# Side-chain replacements in a minibinder against a bacterial NUDIX protein

The chemical problem at this site is to cover a patch of tryptophan, phenylalanine and methionine side chains while satisfying the backbone groups and charged residues around it. The target is a NUDIX domain-containing protein from Pseudomonadota, possibly one domain of a longer chain, and the binder is a 63-residue miniprotein. All structures and effects on binding come from a structure prediction model's assessment of the interface, and none is measured.

Target sequence: MKYCPKCKAPITEQPIEGLKRQACSNHLCDFVFWNNPLPVVAVLIEYQEHILLARNQQWPAAMFSLITGFIECREDPLTAAVRETQEELGLKLELPSLIGIYNWPQMNQLIIAYSGKAEGELYLSAEIAEVKLIEPAKLRSWDFGVGPAVRDYLKASQATS

Starting binder: MTEIEKEIKILVEILADMIEDEDDDDELFNKLLRKLFKAMKENGQIPDKYRSAGAFAIVYKKN

A model of the two together, with the target as the first chain:
């Protein structure tokens, strides 16, 4: 960030609350760029006894992930999970359950992950190239982004057997 | 194909094989998946405006 969005003065690094932060150089302006993590929902969807994964239009043909999206202004995370499922897939997400909350520092995102059963007929948004239904036993986790949510979902599923 | 596109294709193939073969080298799997994420970001396939922000992906072979 080069210029203050409030008064257009240059932004400089300054010691604020024990850290170097980007803030307005105009001493009459109180703007600070806090760089708070962006809130994201991720939804692990159970559909027709399988896990539904989706591929975005810009992704390689073999690449799939959870449904994700930013939480909108004044929107609760649970509401965002239901909304993203409907917007991207045309499905009704039922009784969503929180998996956990995960930090992704490389993207400066805070991920709030839900699982839930989806009902209805698939109707993909323009952003979704295709979906893949996989057996839970074939779902592999990874250790960044939404991967830890997949791991925790799988652990919870095994613990109830 | 550009060099970055070739890299993405190779990484996708390797990761898909690891999943198909149930290769349990998780350290390698996560290392390669991070490389794929970085390459896709450089190639403009993970733009800041996209709803896919927050997702990064698992790879499955097409049947």
């Amino acid at each position: 960030m080069k210029y203050c969005p409030k008064c257009k003065a240059p932004i400089t690094e300054q010691p604020i609350e024990g850290l170097k932060r980007q803030a307005c150089s105009n001493h009459l302006c109180d703007f600070v760029f806090w760089n708070n993590p962006l809130p994201v929902v991720a939804v692990l969807i159970e559909y027709q006894e399988h896990i539904l994964l989706a591929r975005n239009q810009q992704w390689p043909a073999a690449m799939f992930s959870l449904i994700t999206g930013f939480i909108e202004c004044r929107e609760d995370p649970l509401t965002a999970a239901v909304r993203e499922t409907q917007e991207e897939l045309g499905l009704k997400l039922e009784l969503p359950s929180l998996i956990g909350i995960y930090n992704w520092p490389q993207m400066n995102q805070l991920i709030i992950a839900y699982s839930g059963k989806a009902e209805g007929e698939l109707y993909l948004s323009a952003e979704i190239a295709e979906v893949k239904l996989i057996e839970p036993a074939k779902l592999r986790s990874w250790d960044f982004g939404v991967g830890p949510a997949v791991r925790d979902y799988l652990k919870a599923s095994q613990a109830t057997s | 194909m550009t060099e970055i596109e070739k890299e993405i294709k190779i990484l996708v193939e390797i990761l898909a094989d690891m999943i198909e073969d149930e290769d349990d080298d998780d350290e390698l799997f996560n290392k390669l998946l991070r490389k794929l994420f970085k390459a896709m970001k450089e190639n403009g396939q993970i733009p800041d405006k996209y709803r896919s922000a927050g997702a990064f992906a698992i790879v499955y072979k097409k049947n």

In the starting design, the binder's second helix lies against target Met63, Trp104, Met107 and Trp142 through Phe144. The long loop that follows makes backbone hydrogen bonds to target Ala62, Phe64, Thr68 and Gln109. Every replacement is in the binder, and each variant is built on and compared with the reference, meaning the best design up to that point.

## Aspartate 26 to glutamate, arginine 34 to leucine, phenylalanine 37 to methionine, alanine 53 to leucine

This variant is a poorer predicted binder and is dropped. In the second helix, Glu26 keeps the salt bridge to target Arg140, but Leu34 cannot form the one to target Asp143. Met37 retains target Trp104 while losing Met107 and Phe144. In the binder loop, Leu53 and Gly54 give up backbone hydrogen bonds to target Thr68 and Gln109. These losses probably outweigh new contacts with target Gln58 and Glu127, though no single replacement can be blamed.

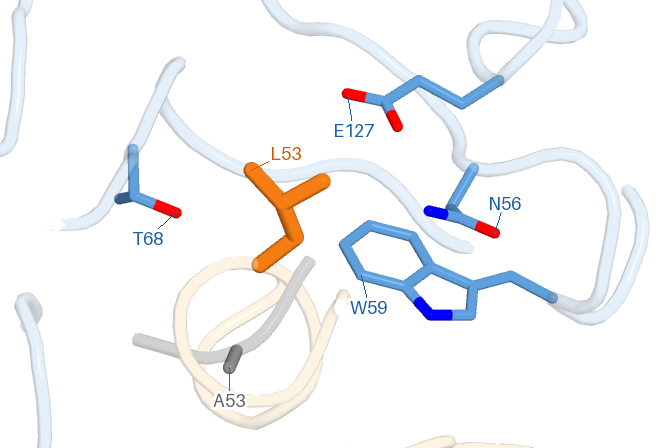
Alanine 53 to leucine near target Trp59 and Thr68, with the old binder laid onto the new pose, the old side chain gray, the new one orange and target residues blue. Each close-up shows one of several predicted models, with close polar atoms joined by dashes; only those that persist from model to model count as bonds in the text.

## Phenylalanine 29 to tyrosine, glutamine 45 to valine, alanine 53 to proline, isoleucine 58 to threonine

Together these replacements are predicted to be neutral, so the starting design remains the reference. Tyr29 rests on target Arg140 as phenylalanine does. Val45 trades a hydrogen bond to target Gln58 for packing against Gln58 and Trp59. Pro53 adds contact with target Val40 and Gly69 but lacks the hydrogen bond to Thr68, and Thr58 no longer reaches target Arg140. Gains and losses may cancel.

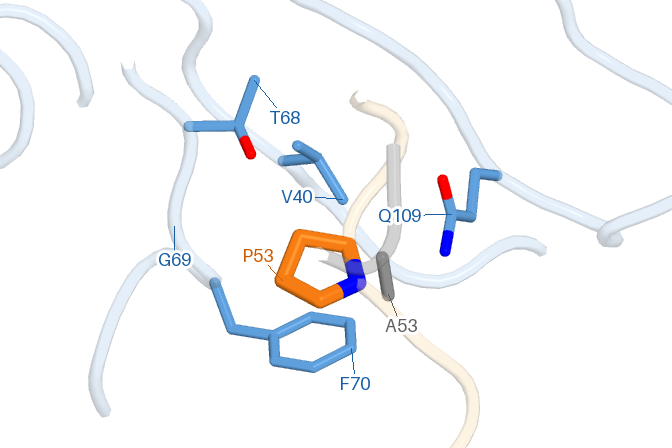
Alanine 53 to proline among target Val40, Thr68, Gly69 and Phe70.

## Alanine 53 to proline

On its own, this loop replacement leaves predicted binding essentially unchanged and is not retained. The proline ring fits against target Val40, Thr68, Gly69 and Phe70, but alanine's backbone hydrogen bond to Thr68 is absent. The wider packing apparently just compensates.

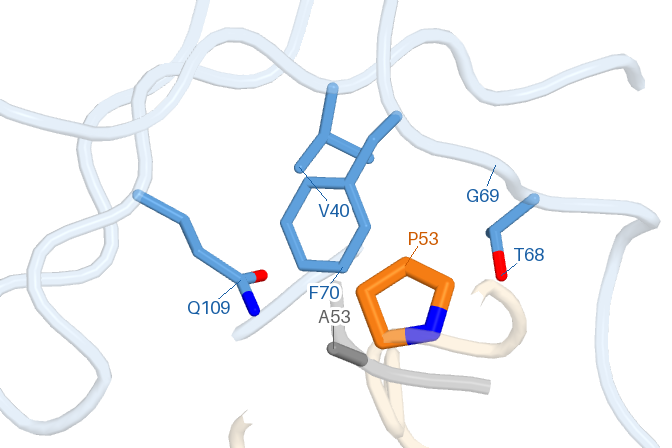
Alanine 53 to proline, with target Val40, Thr68, Gly69, Phe70 and Gln109.

## Aspartate 24 to glutamate, arginine 51 to glutamate

The calculation is indifferent to this pair, and the reference stands. Either acid at loop position 24 only grazes target Arg140. Arg51 has no persistent target contact, and Glu51 merely brushes target Phe70, which may explain why even a charge reversal is tolerated.

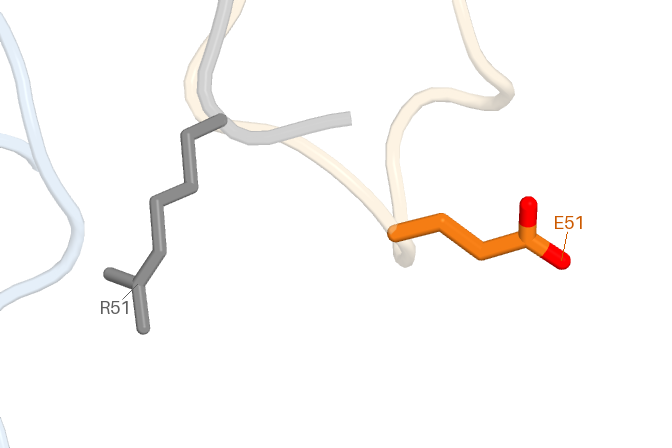
Arginine 51 to glutamate, with the old binder laid onto the new pose and no target residue near enough to draw.

## Aspartate 25 to tyrosine, phenylalanine 29 to glutamate

By the model, this variant is far less likely to bind, and it is discarded. It cannot be placed reliably on the target, so its contacts are unknown. In the reference, loop residue Asp25 is peripheral, whereas helical Phe29 lies against target Arg140. An aromatic face may suit that arginine better than an opposite charge does, although Tyr25 could also be responsible.

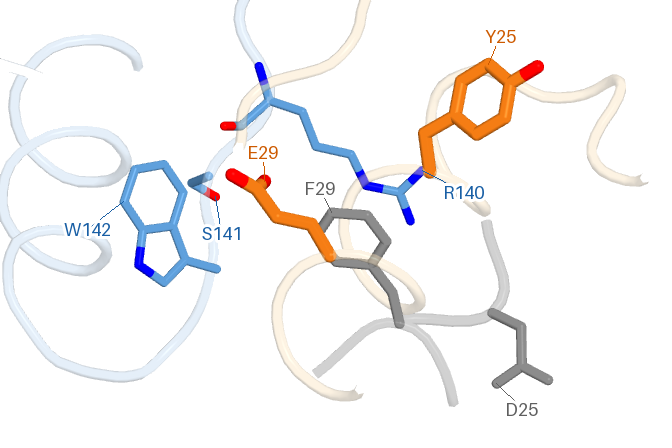
Phenylalanine 29 to glutamate and aspartate 25 to tyrosine, laid onto the reference pose near target Arg140, Ser141 and Trp142.

## Phenylalanine 37 to histidine, alanine 53 to proline, alanine 57 to glycine, isoleucine 58 to threonine

This combination is predicted to boost binding and becomes the reference. His37 keeps a flat ring against target Trp104, Met107 and Phe144. Pro53 now combines its wider packing with the backbone hydrogen bond to target Thr68. Gly57 largely gives up alanine's contacts with target Trp59, Met63 and Phe64, while Thr58 keeps the backbone pairing with Phe64 and loses Arg140. Glycine's flexibility may help the loop settle, but the contacts do not identify the source of the gain.

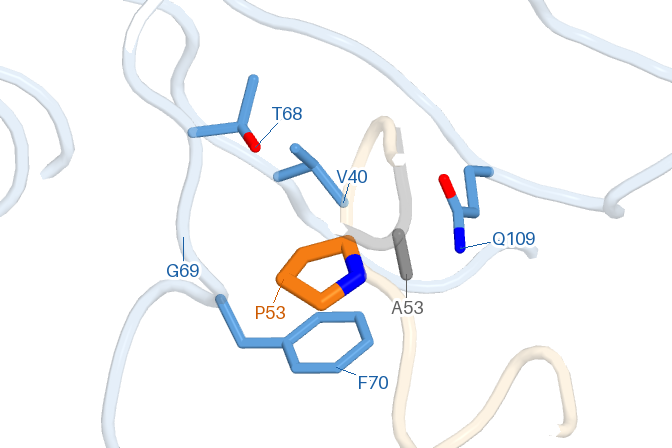
Alanine 53 to proline beside target Val40, Thr68, Gly69 and Phe70.

## Isoleucine 19 to serine, lysine 49 to glutamine

The calculation favors these two loop replacements, and both are carried forward. Ser19 largely withdraws from target Arg140, and the backbone hydrogen bond to that arginine passes from binder Asp23 to Met18. Gln49, like lysine, lies against target Leu38 and Met107 and bonds through its backbone to Gln109. A neutral amide may be easier to accommodate beside these nonpolar residues, but neither replacement is tested alone.

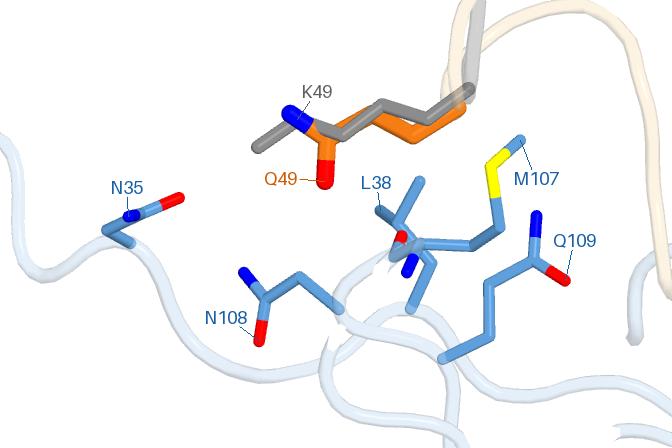
Lysine 49 to glutamine near target Leu38, Met107 and Gln109.

## Serine 19 to valine, aspartate 24 to proline, histidine 37 to tryptophan, proline 53 to alanine

The variant is about as likely to bind as the reference, by the model, and is not kept. Val19 stays marginal, and Pro24 removes a salt bridge that Asp24 makes with target Arg140 in the current reference. Trp37 preserves histidine's contacts and also reaches target Gln106, while Ala53 matches proline's contacts. Position 37 thus appears to accept rings of different sizes.

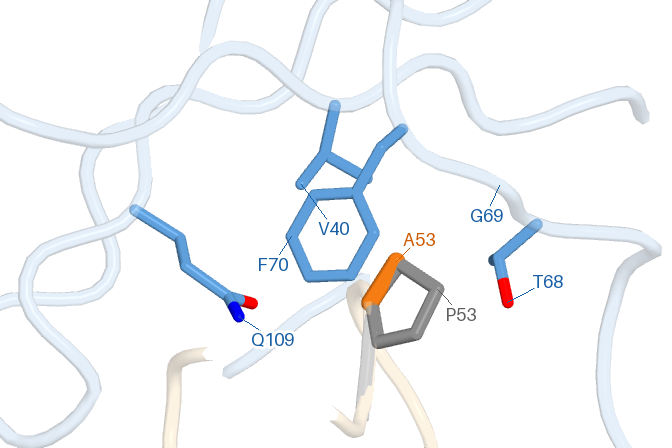
Proline 53 to alanine among target Val40, Thr68, Gly69 and Phe70.

## Serine 52 to glutamate

This single replacement is predicted to be strongly deleterious and is rejected. The backbone of Ser52, in the binder loop, hydrogen-bonds to target Gln109. Glu52 loses that bond and makes one to target Asn56 instead. The longer side chain probably cannot fit without shifting the loop.

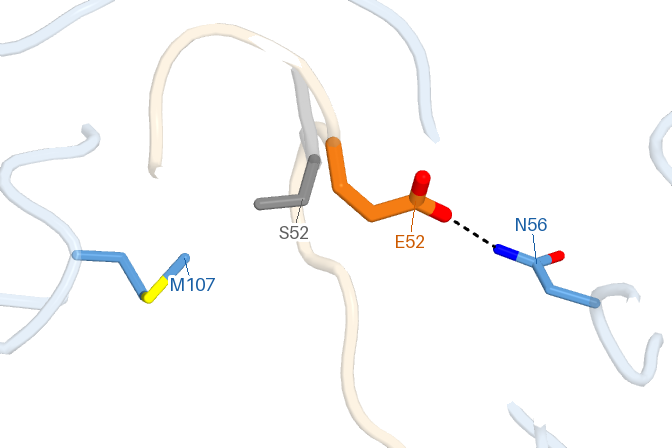
Serine 52 to glutamate, with target Asn56 and Met107.

## Histidine 37 to serine, isoleucine 46 to valine, glutamine 49 to leucine, serine 52 to glutamine

The result is a much poorer predicted binder, and the reference is unchanged. Ser37 has no lasting contact with the target patch that the ring covers. Val46 and Leu49 both lie against target Met107, but the backbone hydrogen bonds from positions 49 and 52 to target Gln109 disappear. Glutamine is uncharged, so this hints that length matters at position 52, although the missing ring is an equally plausible cause.

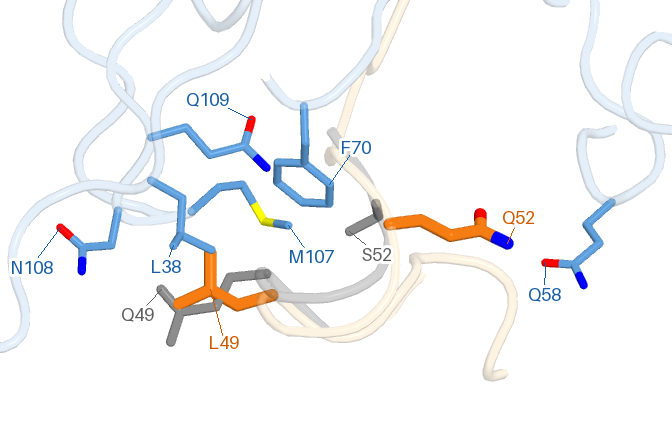
Glutamine 49 to leucine and serine 52 to glutamine near target Leu38, Met107 and Gln109.

## Serine 52 to glutamate, lysine 62 to glutamate

The calculation strongly disfavors this pair, which is set aside. Glu52 again lacks the bond to target Gln109 and here approaches the like charge of target Glu127. Binder His37 and Lys41 also lose target Met107. Position 62, near the binder's end, makes little contact in either form, so Glu52 is the likely cause, consistent with its effect alone.

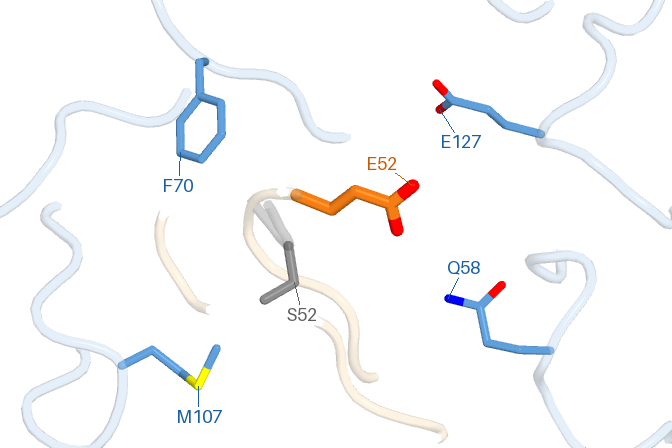
Serine 52 to glutamate, with target Gln58, Phe70, Met107 and Glu127.

## Asparagine 30 to phenylalanine, alanine 55 to leucine

These replacements are predicted to diminish binding sharply and are not adopted. The model finds no dependable arrangement for the complex. In the reference, helical Asn30 hydrogen-bonds to both the backbone and side chain of target Asp143, which phenylalanine's side chain cannot do. Leu55 may also crowd the loop where alanine only skims target Trp59 and Trp104.

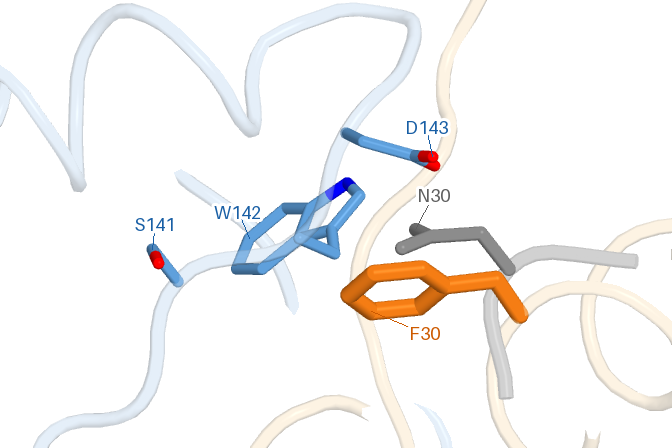
Asparagine 30 to phenylalanine near target Ser141, Trp142 and Asp143.

## Valine 12 to tyrosine, proline 53 to valine, glycine 54 to isoleucine, threonine 58 to leucine

This set makes binding much less likely, by the model, and the reference is kept. Tyr12, in the first helix, still meets target Pro60. Ile54 gains target Trp59, Trp104 and Met107, and Leu58 gains Arg140. However, positions 53 and 54 lose their backbone hydrogen bonds to target Thr68 and Gln109, and binder His37 loses target Met107. The added bulk appears to displace the loop, and new hydrogen bonds elsewhere do not compensate.

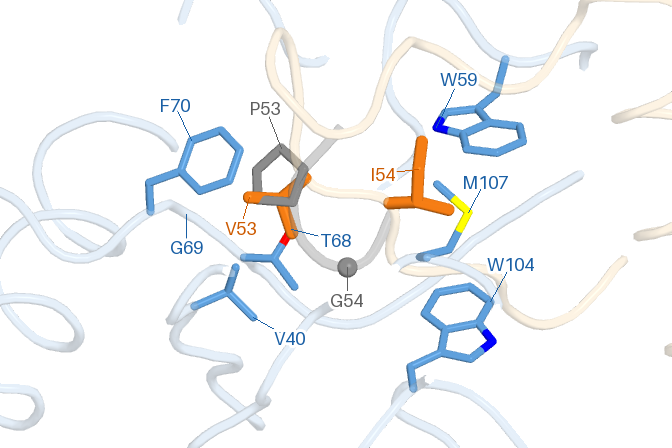
Proline 53 to valine and glycine 54 to isoleucine among target Val40, Trp59, Phe70, Trp104 and Met107.

## Methionine 40 to glutamine

Predicted binding falls steeply with this one replacement, so methionine stays. In the reference, it extends from the second helix onto target Trp59, Pro60 and Met63, whereas the variant has no trustworthy bound position. Glutamine is similar in length, which suggests that the penalty comes from putting a polar amide against a nonpolar surface.

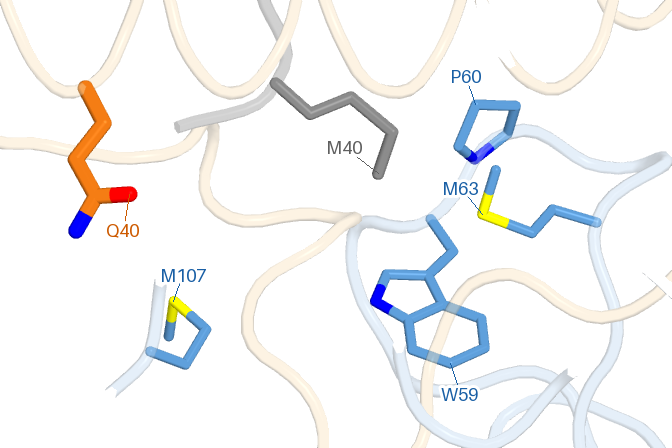
Methionine 40 to glutamine, laid onto the reference pose near target Trp59, Pro60, Met63 and Met107.

## Phenylalanine 29 to tyrosine

This replacement is predicted to be beneficial and enters the reference. The ring remains against target Arg140, and the residue now hydrogen-bonds to it, presumably through the hydroxyl. The backbones of binder Leu15 and Val59 also gain bonds to Arg140, suggesting that tyrosine helps to position the arginine. Tyr29 lacks its hydrogen bond in the earlier neutral combination, so the benefit may depend on its surroundings.

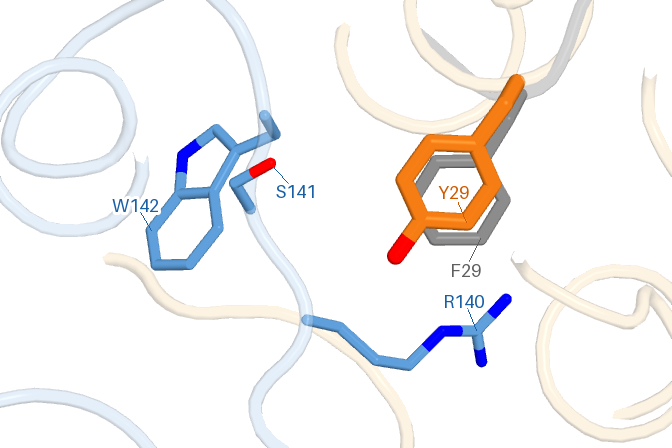
Phenylalanine 29 to tyrosine beside target Arg140, Ser141 and Trp142.

## Glycine 54 to proline

Proline here gives a far poorer predicted binder and is not retained. It keeps the backbone hydrogen bond to target Gln109 and adds contact with Met107. However, binder Gln49 loses target Met107, and the more distant Leu15 and Tyr29 lose their bonds to target Arg140. Together with the isoleucine variant, this suggests that the loop needs glycine's small size or backbone freedom.

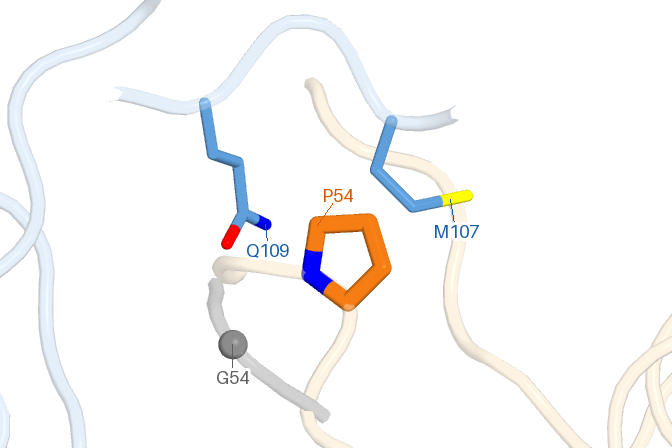
Glycine 54 to proline near target Met107 and Gln109, with the old binder laid onto the new pose.

## Glutamate 20 to histidine, valine 59 to methionine

These loop replacements are disfavored by the calculation, leaving the reference in place. His20 makes only glancing contact with target Arg140, where glutamate lies against it. Met59 reaches target Met63, but binder Leu36 loses that contact, and the Leu15 and Tyr29 bonds to Arg140 disappear. Either removing an acid beside the arginine or crowding Met63 could be responsible.

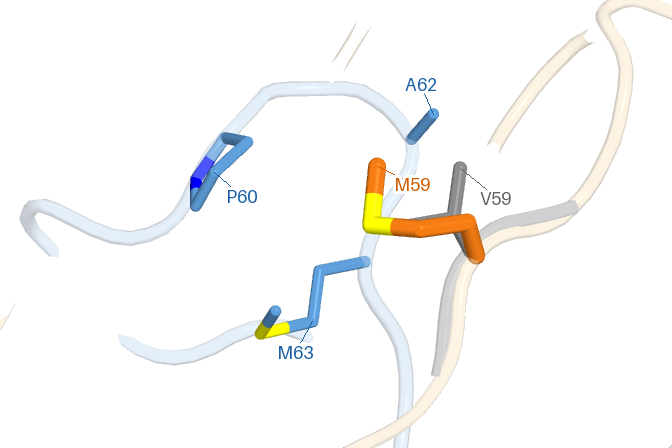
Valine 59 to methionine near target Pro60, Ala62 and Met63.

## The resulting design

The best design is the reference established by phenylalanine 29 to tyrosine. It differs from the start at Ser19, Tyr29, His37, Gln49, Pro53, Gly57 and Thr58. It is a far better predicted binder, and its interface is modelled with confidence.

Final binder: MTEIEKEIKILVEILADMSEDEDDDDELYNKLLRKLHKAMKENGQIPDQYRSPGAFGTVYKKN

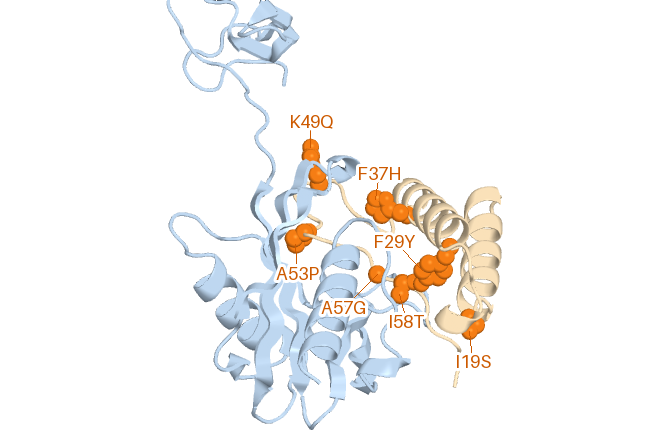
The whole final complex, with the target pale blue, the binder pale orange and side chains that differ from the start as orange spheres.

## What the predictions favor against this target

On the binder's second helix, the predictions favor nonpolar Met40 against target Trp59, Pro60 and Met63, and Tyr29 to both cover and hydrogen-bond target Arg140. Evidence from combined replacements also supports a ring at position 37 over target Trp104, Met107 and Phe144, with Asn30 and Arg34 as polar partners for target Asp143.

In the binder loop, they favor side chains that preserve backbone hydrogen bonding: Gln49, small Ser52 and Gly54 at target Gln109, and proline or alanine at position 53 beside target Thr68. Binder Thr58 and Tyr60 continue the backbone pairing along target Phe64 and Ala62.

The clearest predicted liabilities are glutamine at binder position 40, glutamate at 52 and proline at 54. Bulky side chains across positions 52 to 55 and loss of the ring at 29 or 37 also appear only in disfavored variants, and extra nonpolar contact seldom seems to repay a lost backbone hydrogen bond.